Mutating an antibody against a YwqK family antitoxin

The target is a toxin-antitoxin system YwqK family antitoxin from Porphyromonas, possibly a single domain of it.

Target (residues written without a prefix): MCLISFGEDRPSPTGVYESRYPDGTLRERCAYKDYKWEGLFERWHPNGQLSERCFYRGGLLDGLSEWWLDNGQISIRRTYKRGKLDGLYEEWYDNGQLKFRVECRCGRPHGLFQEWYDTGELKSSVMCNNGEIEKQWRQ

Starting Fv (chains H: and L:, each numbered sequentially): VH: EVQLVESGGGLVKPGGSLRLSCAASGYTFSKYNIHWVRQAPGKGLEWIGYIDTFFGFTHYNEKFKTRFTISVDKAKNSAYLQMNSLRAEDTAVYYCTRDKYGIYPLGYWGQGTLVTVSS VL: DIQMTQSPSSLSASVGDRVTITCRASEDIGLELAWYQQKPGKVPKLLIYDGFLESTGVPSRFSGTGSGTDYTLTISSLQPEDVATYFCQQRSSYPWTFGQGTKLEIK

A model of the two together, with the target as the first chain:
């Protein structure tokens, strides 16, 4: 989720929004076109490492959206098309193990949905059909 | 164990002020945001705002921005809600809750503290 | 602000019934929706996030579906301990907003 504050201080329809932490370190940055977010959105942790990277097209998420912990480890990855989840949606435990992976289409779970324990052991593996998720254990 | 404990609620007259505390334990305080949410008796939930506990950066629901201030004391692993110019409609149970990076759900809630604003 | 409207505002059902609660957002929230359960005298408990993902420890009878502006929480077989008020919440834009709640009772 790429929550960007639209600043009241955008005097032109096209430009770049930036915000900074109190110590002057860059916090977030995104270009905009026709008062809509366009292209690369980036946010950084206070330690300067990338925390978030998303792509906008015409004000809608389109492409990869990725979130990292402050140690550089991937935490969440989502794939969007025209503002809707479309492709893989993945989340990791803080120890680096994959927590779940779900295929999405048109903003709904559709395809394989797998979950793991933080030990790396498979917890479940089910199929989703147009938003319906099977709640069966497989093992 | 992750715990959030609110305190400082009580009876206050209209126009008065009150400061609520949220004491956190069982995790690294500066790595999570603290949110304040209130619930009037018999009613739904209302989001007040949050604080970035590392630098003290805040974001408010505009409804409260002029009267309420969220702050943090990292040494005490605590967040605070300063409420000024209180009105009868501010009577509610006040909860603190946490998220990580604005993307994780609000999975940990305190038990709440009741504020009653009455003459 | 994004307005969240739940329906019904209350309902009674029998143990074993399939129960559905709906939540409508005033604009597309892109699966940025959570469901909470609040039992009488208790604090809210997260059930579902991102419209369909179950929180840890949530019984399998609870499920979420929906997209865009319309979301549904389903209890496949109502149990006595499910007596509660259920809230939806959007996290798509600030301020974060909640539905008015749905009070569920056993008949």
């Amino acid at each position: 989720m790429c929550l960007i504050s639209f600043g009241e201080d955008r005097p032109s329809p096209t430009g770049v929004y930036e915000s900074r932490y109190p110590d002057g370190t860059l916090r977030e940055r995104c270009a905009y076109k026709d008062y809509k977010w366009e292209g690369l959105f980036e946010r950084w942790h206070p330690n300067g490492q990338l925390s978030e990277r998303c792509f906008y097209r015409g004000g809608l998420l389109d492409g990869l959206s990725e979130w990292w912990l402050d140690n550089g480890q991937i935490s969440i990855r989502r794939t969007y098309k025209r503002g809707k989840l479309d492709g893989l949606y993945e989340e990791w435990y803080d120890n680096g193990q994959l927590k779940f992976r779900v295929e999405c289409r048109c903003g709904r779970p559709h395809g394989l949905f797998q979950e793991w324990y933080d030990t790396g052991e498979l917890k479940s593996s089910v199929m989703c059909n147009n938003g319906e998720i099977e709640k069966q254990w497989r093992q | 164990e992750v715990q959030l404990v609110e305190s400082g609620g009580g009876l206050v007259k209209p126009g008065g002020s009150l400061r609520l505390s949220c004491a956190a334990s069982g995790y690294t305080f500066s790595k999570y945001n603290i949110h304040w949410v209130r619930q009037a008796p018999g009613k739904g939930l209302e989001w007040i705002g949050y604080i970035d506990t590392f630098f003290g950066f805040t974001h408010y629901n505009e409804k409260f921005k002029t009267r309420f201030t969220i702050s943090v004391d990292k040494a005490k692993n605590s967040a605070y809600l300063q409420m000024n110019s209180l009105r009868a409609e501010d009577t509610a149970v006040y909860y603190c809750t946490r998220d990580k990076y604005g993307i994780y759900p609000l999975g940990y809630w305190g038990q709440g503290t009741l504020v009653t604003v009455s003459s | 602000d994004i307005q969240m409207t739940q329906s019904p505002s209350s309902l009674s059902a029998s143990v074993g019934d399939r129960v559905t609660i709906t939540c409508r957002a005033s604009e597309d929230i892109g699966l940025e929706l959570a469901w909470y359960q609040q039992k009488p005298g208790k604090v809210p408990k997260l059930l579902i996030y991102d419209g369909f993902l179950e929180s840890t420890g949530v019984p399998s009878r609870f499920s979420g579906t929906g997209s865009g502006t319309d979301y549904t929480l389903t209890i496949s077989s109502l149990q006595p301990e499910d007596v509660a008020t259920y809230f939806c919440q959007q996290r798509s834009s600030y301020p974060w907003t909640f539905g008015q709640g749905t009070k569920l009772e056993i008949k």

Every structure here is predicted, and every verdict on binding is computed from those models rather than measured.

Step 1. Q: H:Asp52, in CDR-H2, has no stable contact with the target. Does H:D52E loosen the binder's hold? A: No, the predicted hold becomes firmer, and this design becomes the incumbent. H:Glu52 forms a salt bridge with Arg27, probably because the extra methylene brings its carboxylate within reach. Elsewhere, H:Phe57 gains packing on Tyr21 and Pro22, and L:Tyr49 a hydrogen bond to Lys99.

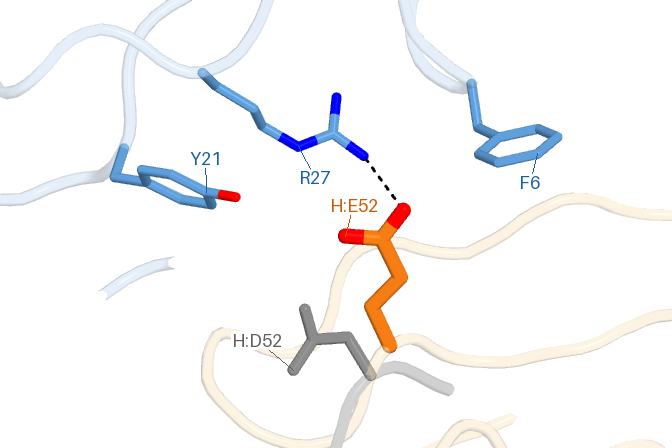
H:D52E near Phe6, Tyr21 and Arg27, with the old side chain gray, the new one orange and target residues blue. In every panel, a dashed line is a polar contact in that particular model; the text counts only contacts that most of the models share.

Step 2. Q: H:Phe54, in CDR-H2, rests against Pro46 in a target loop. Does H:F54Y improve affinity? A: Yes, predicted affinity improves, and the mutation is kept. Tyrosine rests on the same proline and its hydroxyl finds no steady partner, so the contacts leave the gain unexplained.

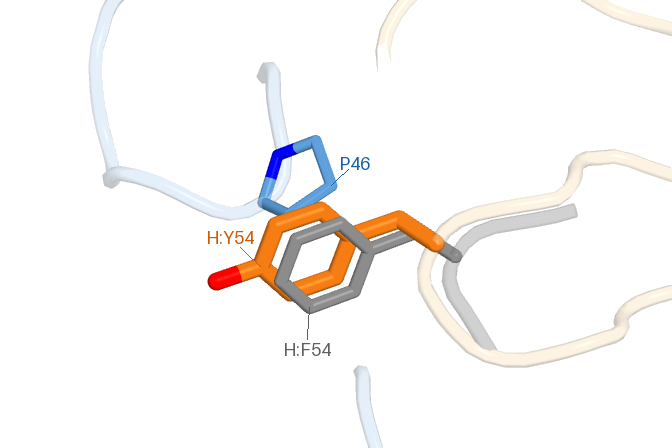
H:F54Y beside Pro46.

Step 3. Q: L:Ser92, in CDR-L3, only grazes Met1. Is L:S92F worth it? A: Not for binding; little change is expected, and the incumbent stays. Phenylalanine also just brushes Met1, so its larger surface seems to go unused. H:Lys31 picks up contact with Asp70.

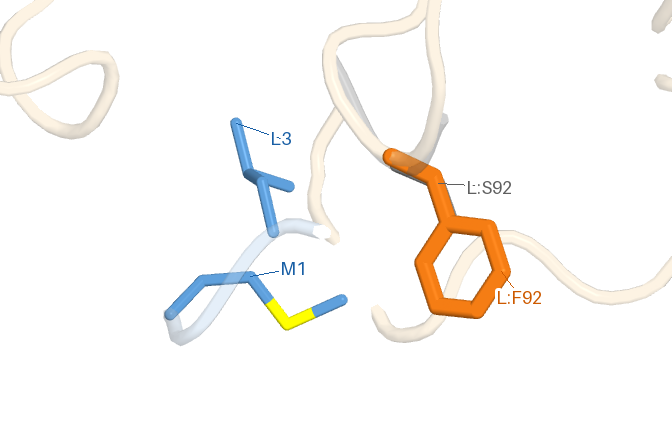
L:S92F near Met1 and Leu3.

Step 4. Q: L:Asp28, in CDR-L1, forms a salt bridge with Lys84. Would L:D28T be a setback? A: Yes, modelled binding worsens, and the mutation is dropped. Neutral threonine makes no lasting contact, which suggests that the charge pair matters.

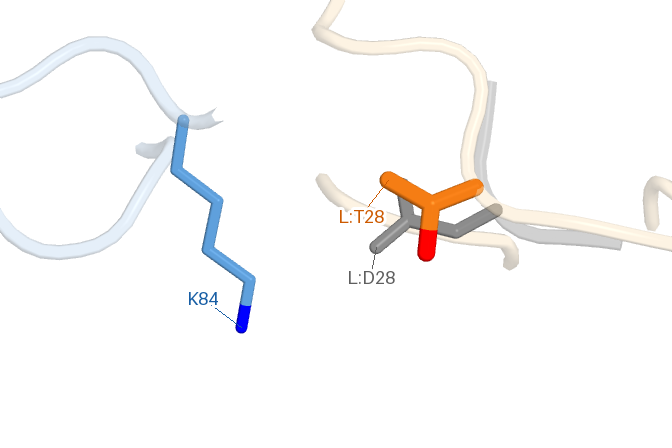
L:D28T near Lys84.

Step 5. Q: H:Phe55 (CDR-H2) packs against Tyr21, Pro22 and Pro46, H:Ile103 (CDR-H3) against Trp67 and Ile76, and L:Leu31 (CDR-L1) against Leu85 and Gly107. Does H:F55Y/H:I103R/L:L31I improve recognition of the target? A: Yes, predicted recognition improves, and all three join the incumbent. H:Tyr55 keeps the same partners, while L:Ile31 trades Gly107 for Tyr89. H:Arg103 keeps Trp67, loses Ile76 and sits near the like-charged Arg78. H:Lys31 gains contact with Asp70, and L:Ser67 leaves Arg108. Arginine can lie favorably on an aromatic ring, but no single mutation can be credited.

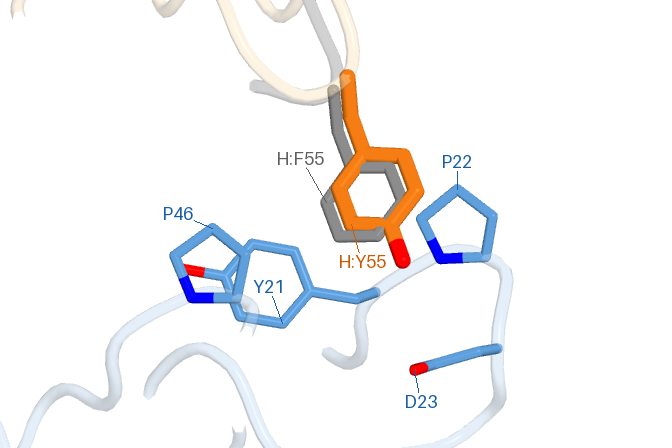
H:F55Y among Tyr21, Pro22, Asp23 and Pro46.

Step 6. Q: H:Lys31, in CDR-H1, lies against Asp70 and forms a salt bridge with it. Does H:K31Y weaken the hold? A: Yes, the computed hold is reduced, so lysine stays. Tyrosine still touches Asp70 but cannot pair with its charge. H:Tyr101 gains a hydrogen bond to His45 but leaves Leu69, and H:Lys100 loses its bridge to Asp94. The two broken charge pairs are the likely cost.

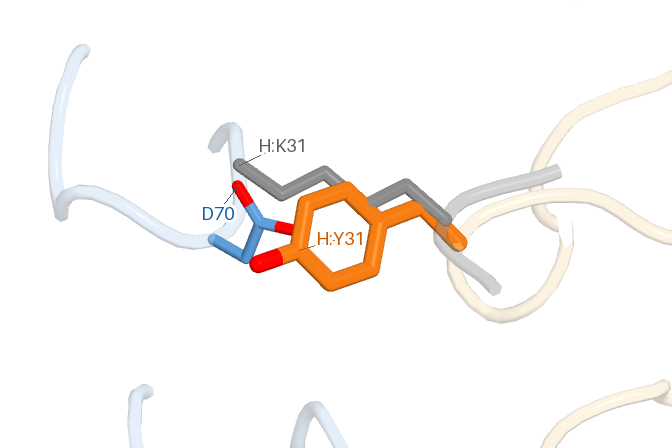
H:K31Y beside Asp70.

Step 7. Q: H:Gly107, in CDR-H3, has no steady partner on the target. Does H:G107L raise affinity? A: No, predicted affinity is about steady, and the incumbent stands. Leucine makes no contact either, apparently lying too far away.

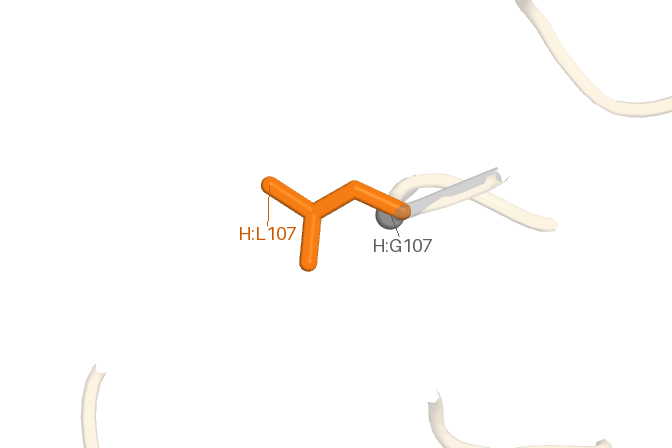
H:G107L, with no target residue close enough to be drawn.

Step 8. Q: H:Glu52 pairs with Arg27 and L:Asp28 with Lys84, while L:Pro95 (CDR-L3) has no stable contact. Is H:E52G/L:D28S/L:P95A worth making? A: Probably not; binding is predicted to fall sharply, and the set is discarded. None of the new residues engages the target, and L:Arg91 comes near the like-charged Arg78. Losing both salt bridges is a plausible cause, in line with steps 1 and 4, though removing the proline may contribute.

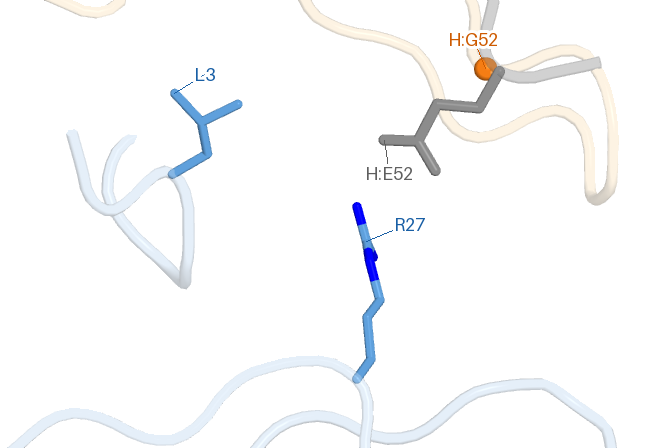
H:E52G near Leu3 and Arg27.

Step 9. Q: H:Phe57, in CDR-H2, covers Tyr21, Pro22 and Arg27, while L:Arg91 and L:Ser92 in CDR-L3 have no firm contacts. Would H:F57L/L:R91Y/L:S92F move the binder backward? A: No, in the model it is more like standing still, and nothing is adopted. H:Leu57 gives up Pro22, L:Tyr91 finds no partner and L:Phe92 skims Met1. H:Tyr55 gains packing and a hydrogen bond with Asp23, while H:Tyr104 loses its bond to Ser75, so gains and losses may cancel.

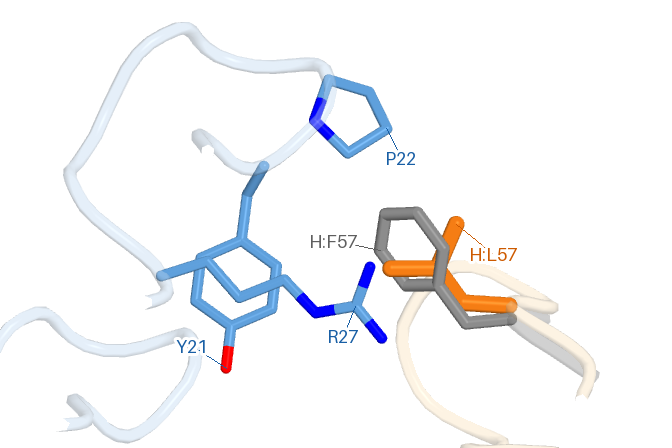
H:F57L beside Tyr21, Pro22 and Arg27.

Step 10. Q: With H:Phe57 still on Tyr21, Pro22 and Arg27, does H:F57L alone improve recognition? A: No, predicted recognition is essentially unaffected, and phenylalanine remains. Leucine keeps Tyr21 and Arg27, and H:Tyr55 again bonds to Asp23, perhaps offsetting the loss of Pro22. An aromatic ring seems optional here.

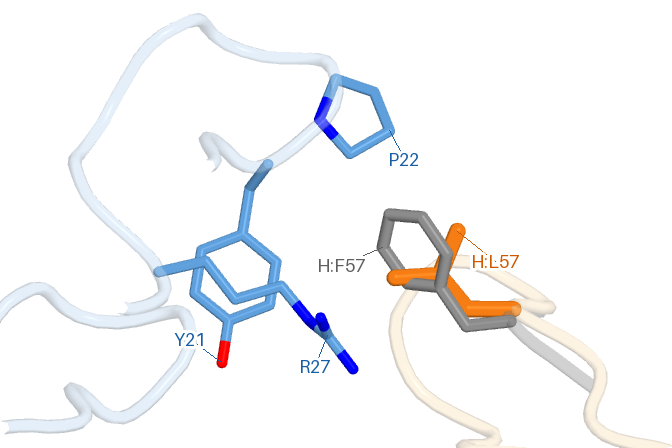
H:F57L on its own, with Tyr21, Pro22 and Arg27.

Step 11. Q: H:Tyr104 (CDR-H3) hydrogen-bonds to Ser75 and lies on Ile76, framework L:Tyr49 hydrogen-bonds to Lys99, and L:Glu54 (CDR-L2) pairs with Arg138. Does H:Y104T/L:Y49V/L:E54W reduce the hold? A: Yes, the predicted hold weakens, and the incumbent is retained. Threonine and valine lose contact, presumably being too short, while tryptophan swaps the salt bridge for packing on Ile133. L:Arg91 again nears Arg78. The blame cannot be divided among the three.

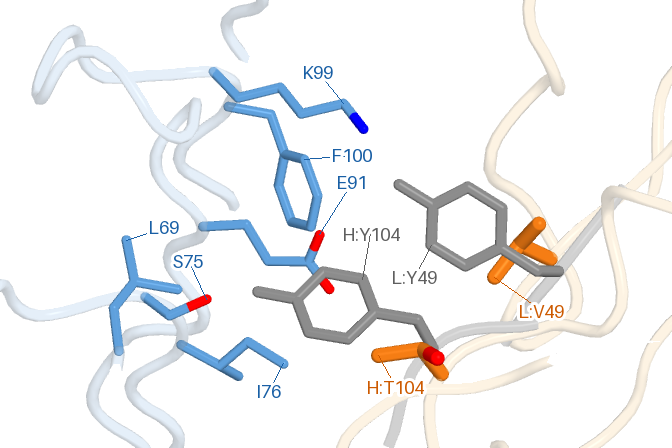
H:Y104T/L:Y49V with Leu69, Ser75, Ile76, Glu91, Lys99 and Phe100.

Step 12. Q: H:Tyr54 sits on Pro46, H:His59 (CDR-H2) has no lasting contact, and L:Asp28 pairs with Lys84. Does H:Y54I/H:H59M/L:D28E improve affinity? A: No, predicted affinity drops steeply, and the set is rejected. H:Ile54 still meets Pro46 and H:Met59 stays uninvolved. L:Glu28 keeps the charge yet hardly reaches Lys84, suggesting that geometry matters too. Isoleucine may also suit the proline less than a flat ring does, but neither effect is isolated.

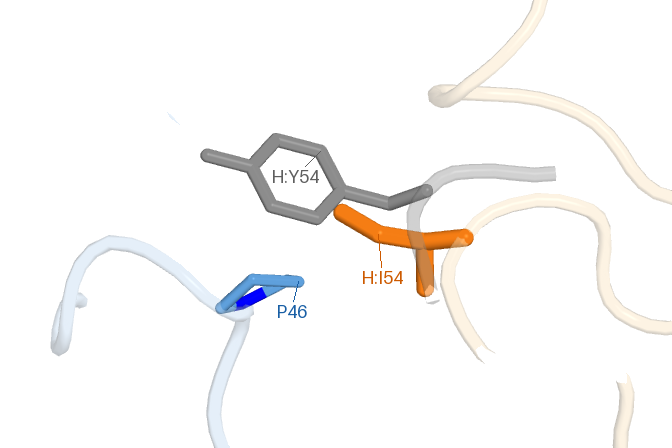
H:Y54I beside Pro46.

Step 13. Q: In the present incumbent, L:Ser92 has no stable contact. Is L:S92F worthwhile here? A: Not for binding; no real change is expected, and serine stays. The ring only brushes Leu3, apparently too lightly to matter.

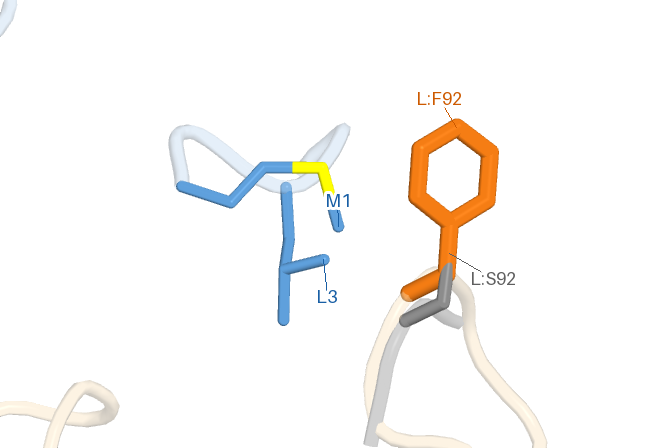
L:S92F near Met1 and Leu3.

Step 14. Q: H:Tyr54 packs against Pro46. Would the reversal H:Y54F be a setback? A: No, modelled binding stays about level, and tyrosine is retained. Phenylalanine makes the same contact. The gain in step 2 therefore may depend on the surrounding design, and is weak evidence for the hydroxyl.

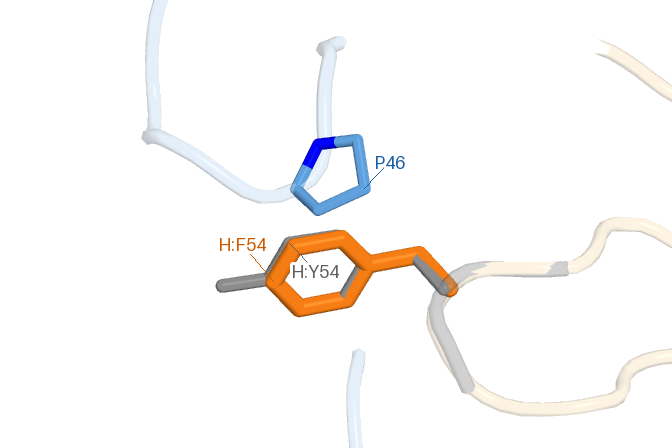
H:Y54F beside Pro46.

Step 15. Q: H:Tyr101, in CDR-H3, leans on His45 and Leu69. Does H:Y101K confer better recognition? A: No, computed recognition hardly moves, and the incumbent holds. Lysine has no steady contact, but H:Lys100 takes over Leu69 and L:Glu32 touches Met1, which may compensate.

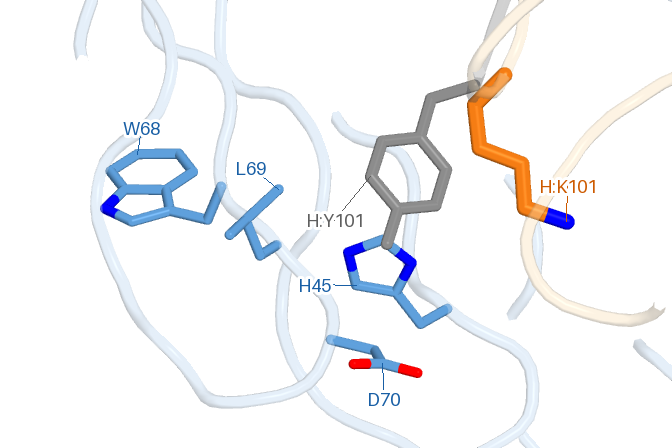
H:Y101K near His45, Trp68, Leu69 and Asp70.

Step 16. Q: H:Lys100 (CDR-H3) pairs with Asp94. In CDR-L2, L:Phe52 covers Val102, Pro109 and Phe113, and L:Leu53 covers Tyr89, Phe100 and Phe113. Does H:K100G/L:F52N/L:L53W loosen the hold? A: Yes, the predicted hold is greatly reduced, and none is kept. Glycine forfeits the salt bridge, and polar asparagine only grazes Pro109. Tryptophan adds Val102, but L:Asp50 stops packing on Tyr89 and L:Arg91 nears Arg78. The lost charge pair and hydrophobic cover are likely causes, though their shares are unknown.

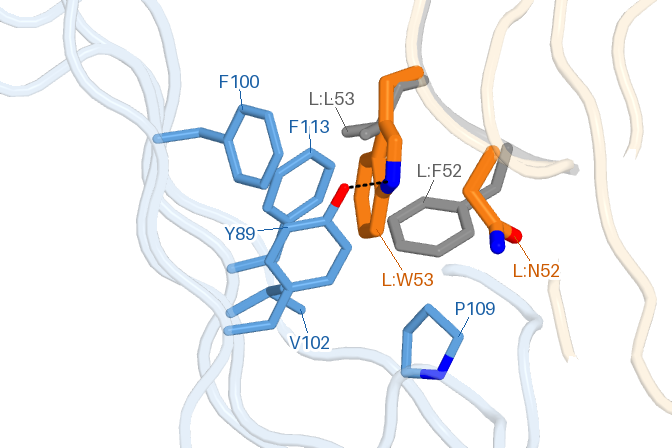
L:L53W/L:F52N with Tyr89, Phe100, Val102, Pro109 and Phe113.

Step 17. Q: H:Tyr101 still lies on His45 and Leu69. Does H:Y101H improve affinity? A: No, predicted affinity is roughly unchanged, and tyrosine stays. Histidine instead packs against Trp67 and hydrogen-bonds to the Trp68 backbone. Together with step 15, this suggests a tolerant position.

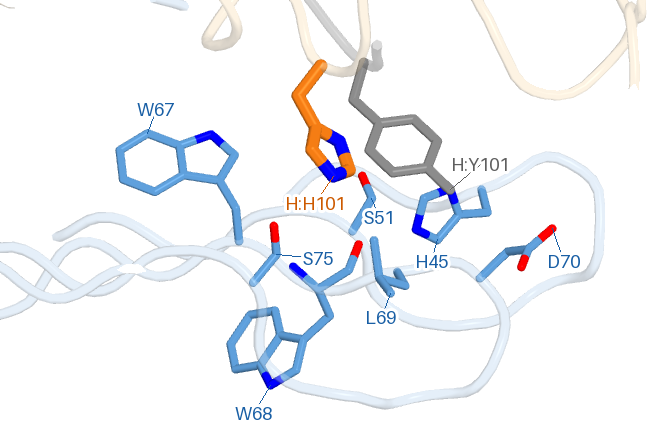
H:Y101H among His45, Ser51, Trp67, Trp68, Leu69, Asp70 and Ser75.

The best design is the incumbent from step 5, carrying H:D52E/H:F54Y/H:F55Y/H:I103R/L:L31I. It is predicted to bind far better than the start, with a confidently modelled interface.

Final design: VH: EVQLVESGGGLVKPGGSLRLSCAASGYTFSKYNIHWVRQAPGKGLEWIGYIETYYGFTHYNEKFKTRFTISVDKAKNSAYLQMNSLRAEDTAVYYCTRDKYGRYPLGYWGQGTLVTVSS VL: DIQMTQSPSSLSASVGDRVTITCRASEDIGIELAWYQQKPGKVPKLLIYDGFLESTGVPSRFSGTGSGTDYTLTISSLQPEDVATYFCQQRSSYPWTFGQGTKLEIK

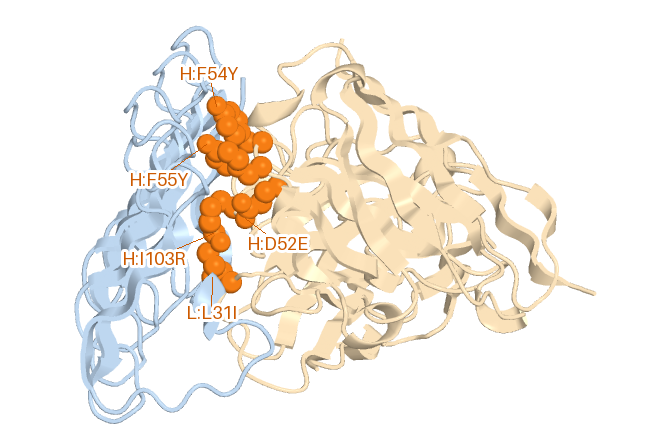
The final complex, with the target pale blue, the binder pale orange and the side chains that differ from the start as orange spheres.

What does this target want? The predictions favor complementary charges at the right reach. Single mutations support H:Glu52 for Arg27, L:Asp28 for Lys84 and H:Lys31 for Asp70. H:Lys100 with Asp94 and L:Glu54 with Arg138 are mutated only in groups, and L:Glu32 and L:Asp50, which both pair with Arg78, are untested.

The models also favor keeping nonpolar surfaces covered: aromatic rings at H:54 and H:55 over Pro46 and its neighbors, phenylalanine or leucine at H:57, and hydrophobic L:Ile31, L:Phe52 and L:Leu53 along the patch from Leu85 to Phe113. H:Arg103 on Trp67, H:Tyr104 at Ser75 and L:Tyr49 at Lys99 also appear worth keeping. Except at H:57, these preferences rest largely on grouped mutations.

The predictions argue against neutralizing salt bridges, shrinking the contacting tyrosines at H:104 and L:49 together, or assuming that glutamate can stand in for aspartate. Extra bulk at L:92 or H:107, and lysine or histidine at H:101, bring no expected gain.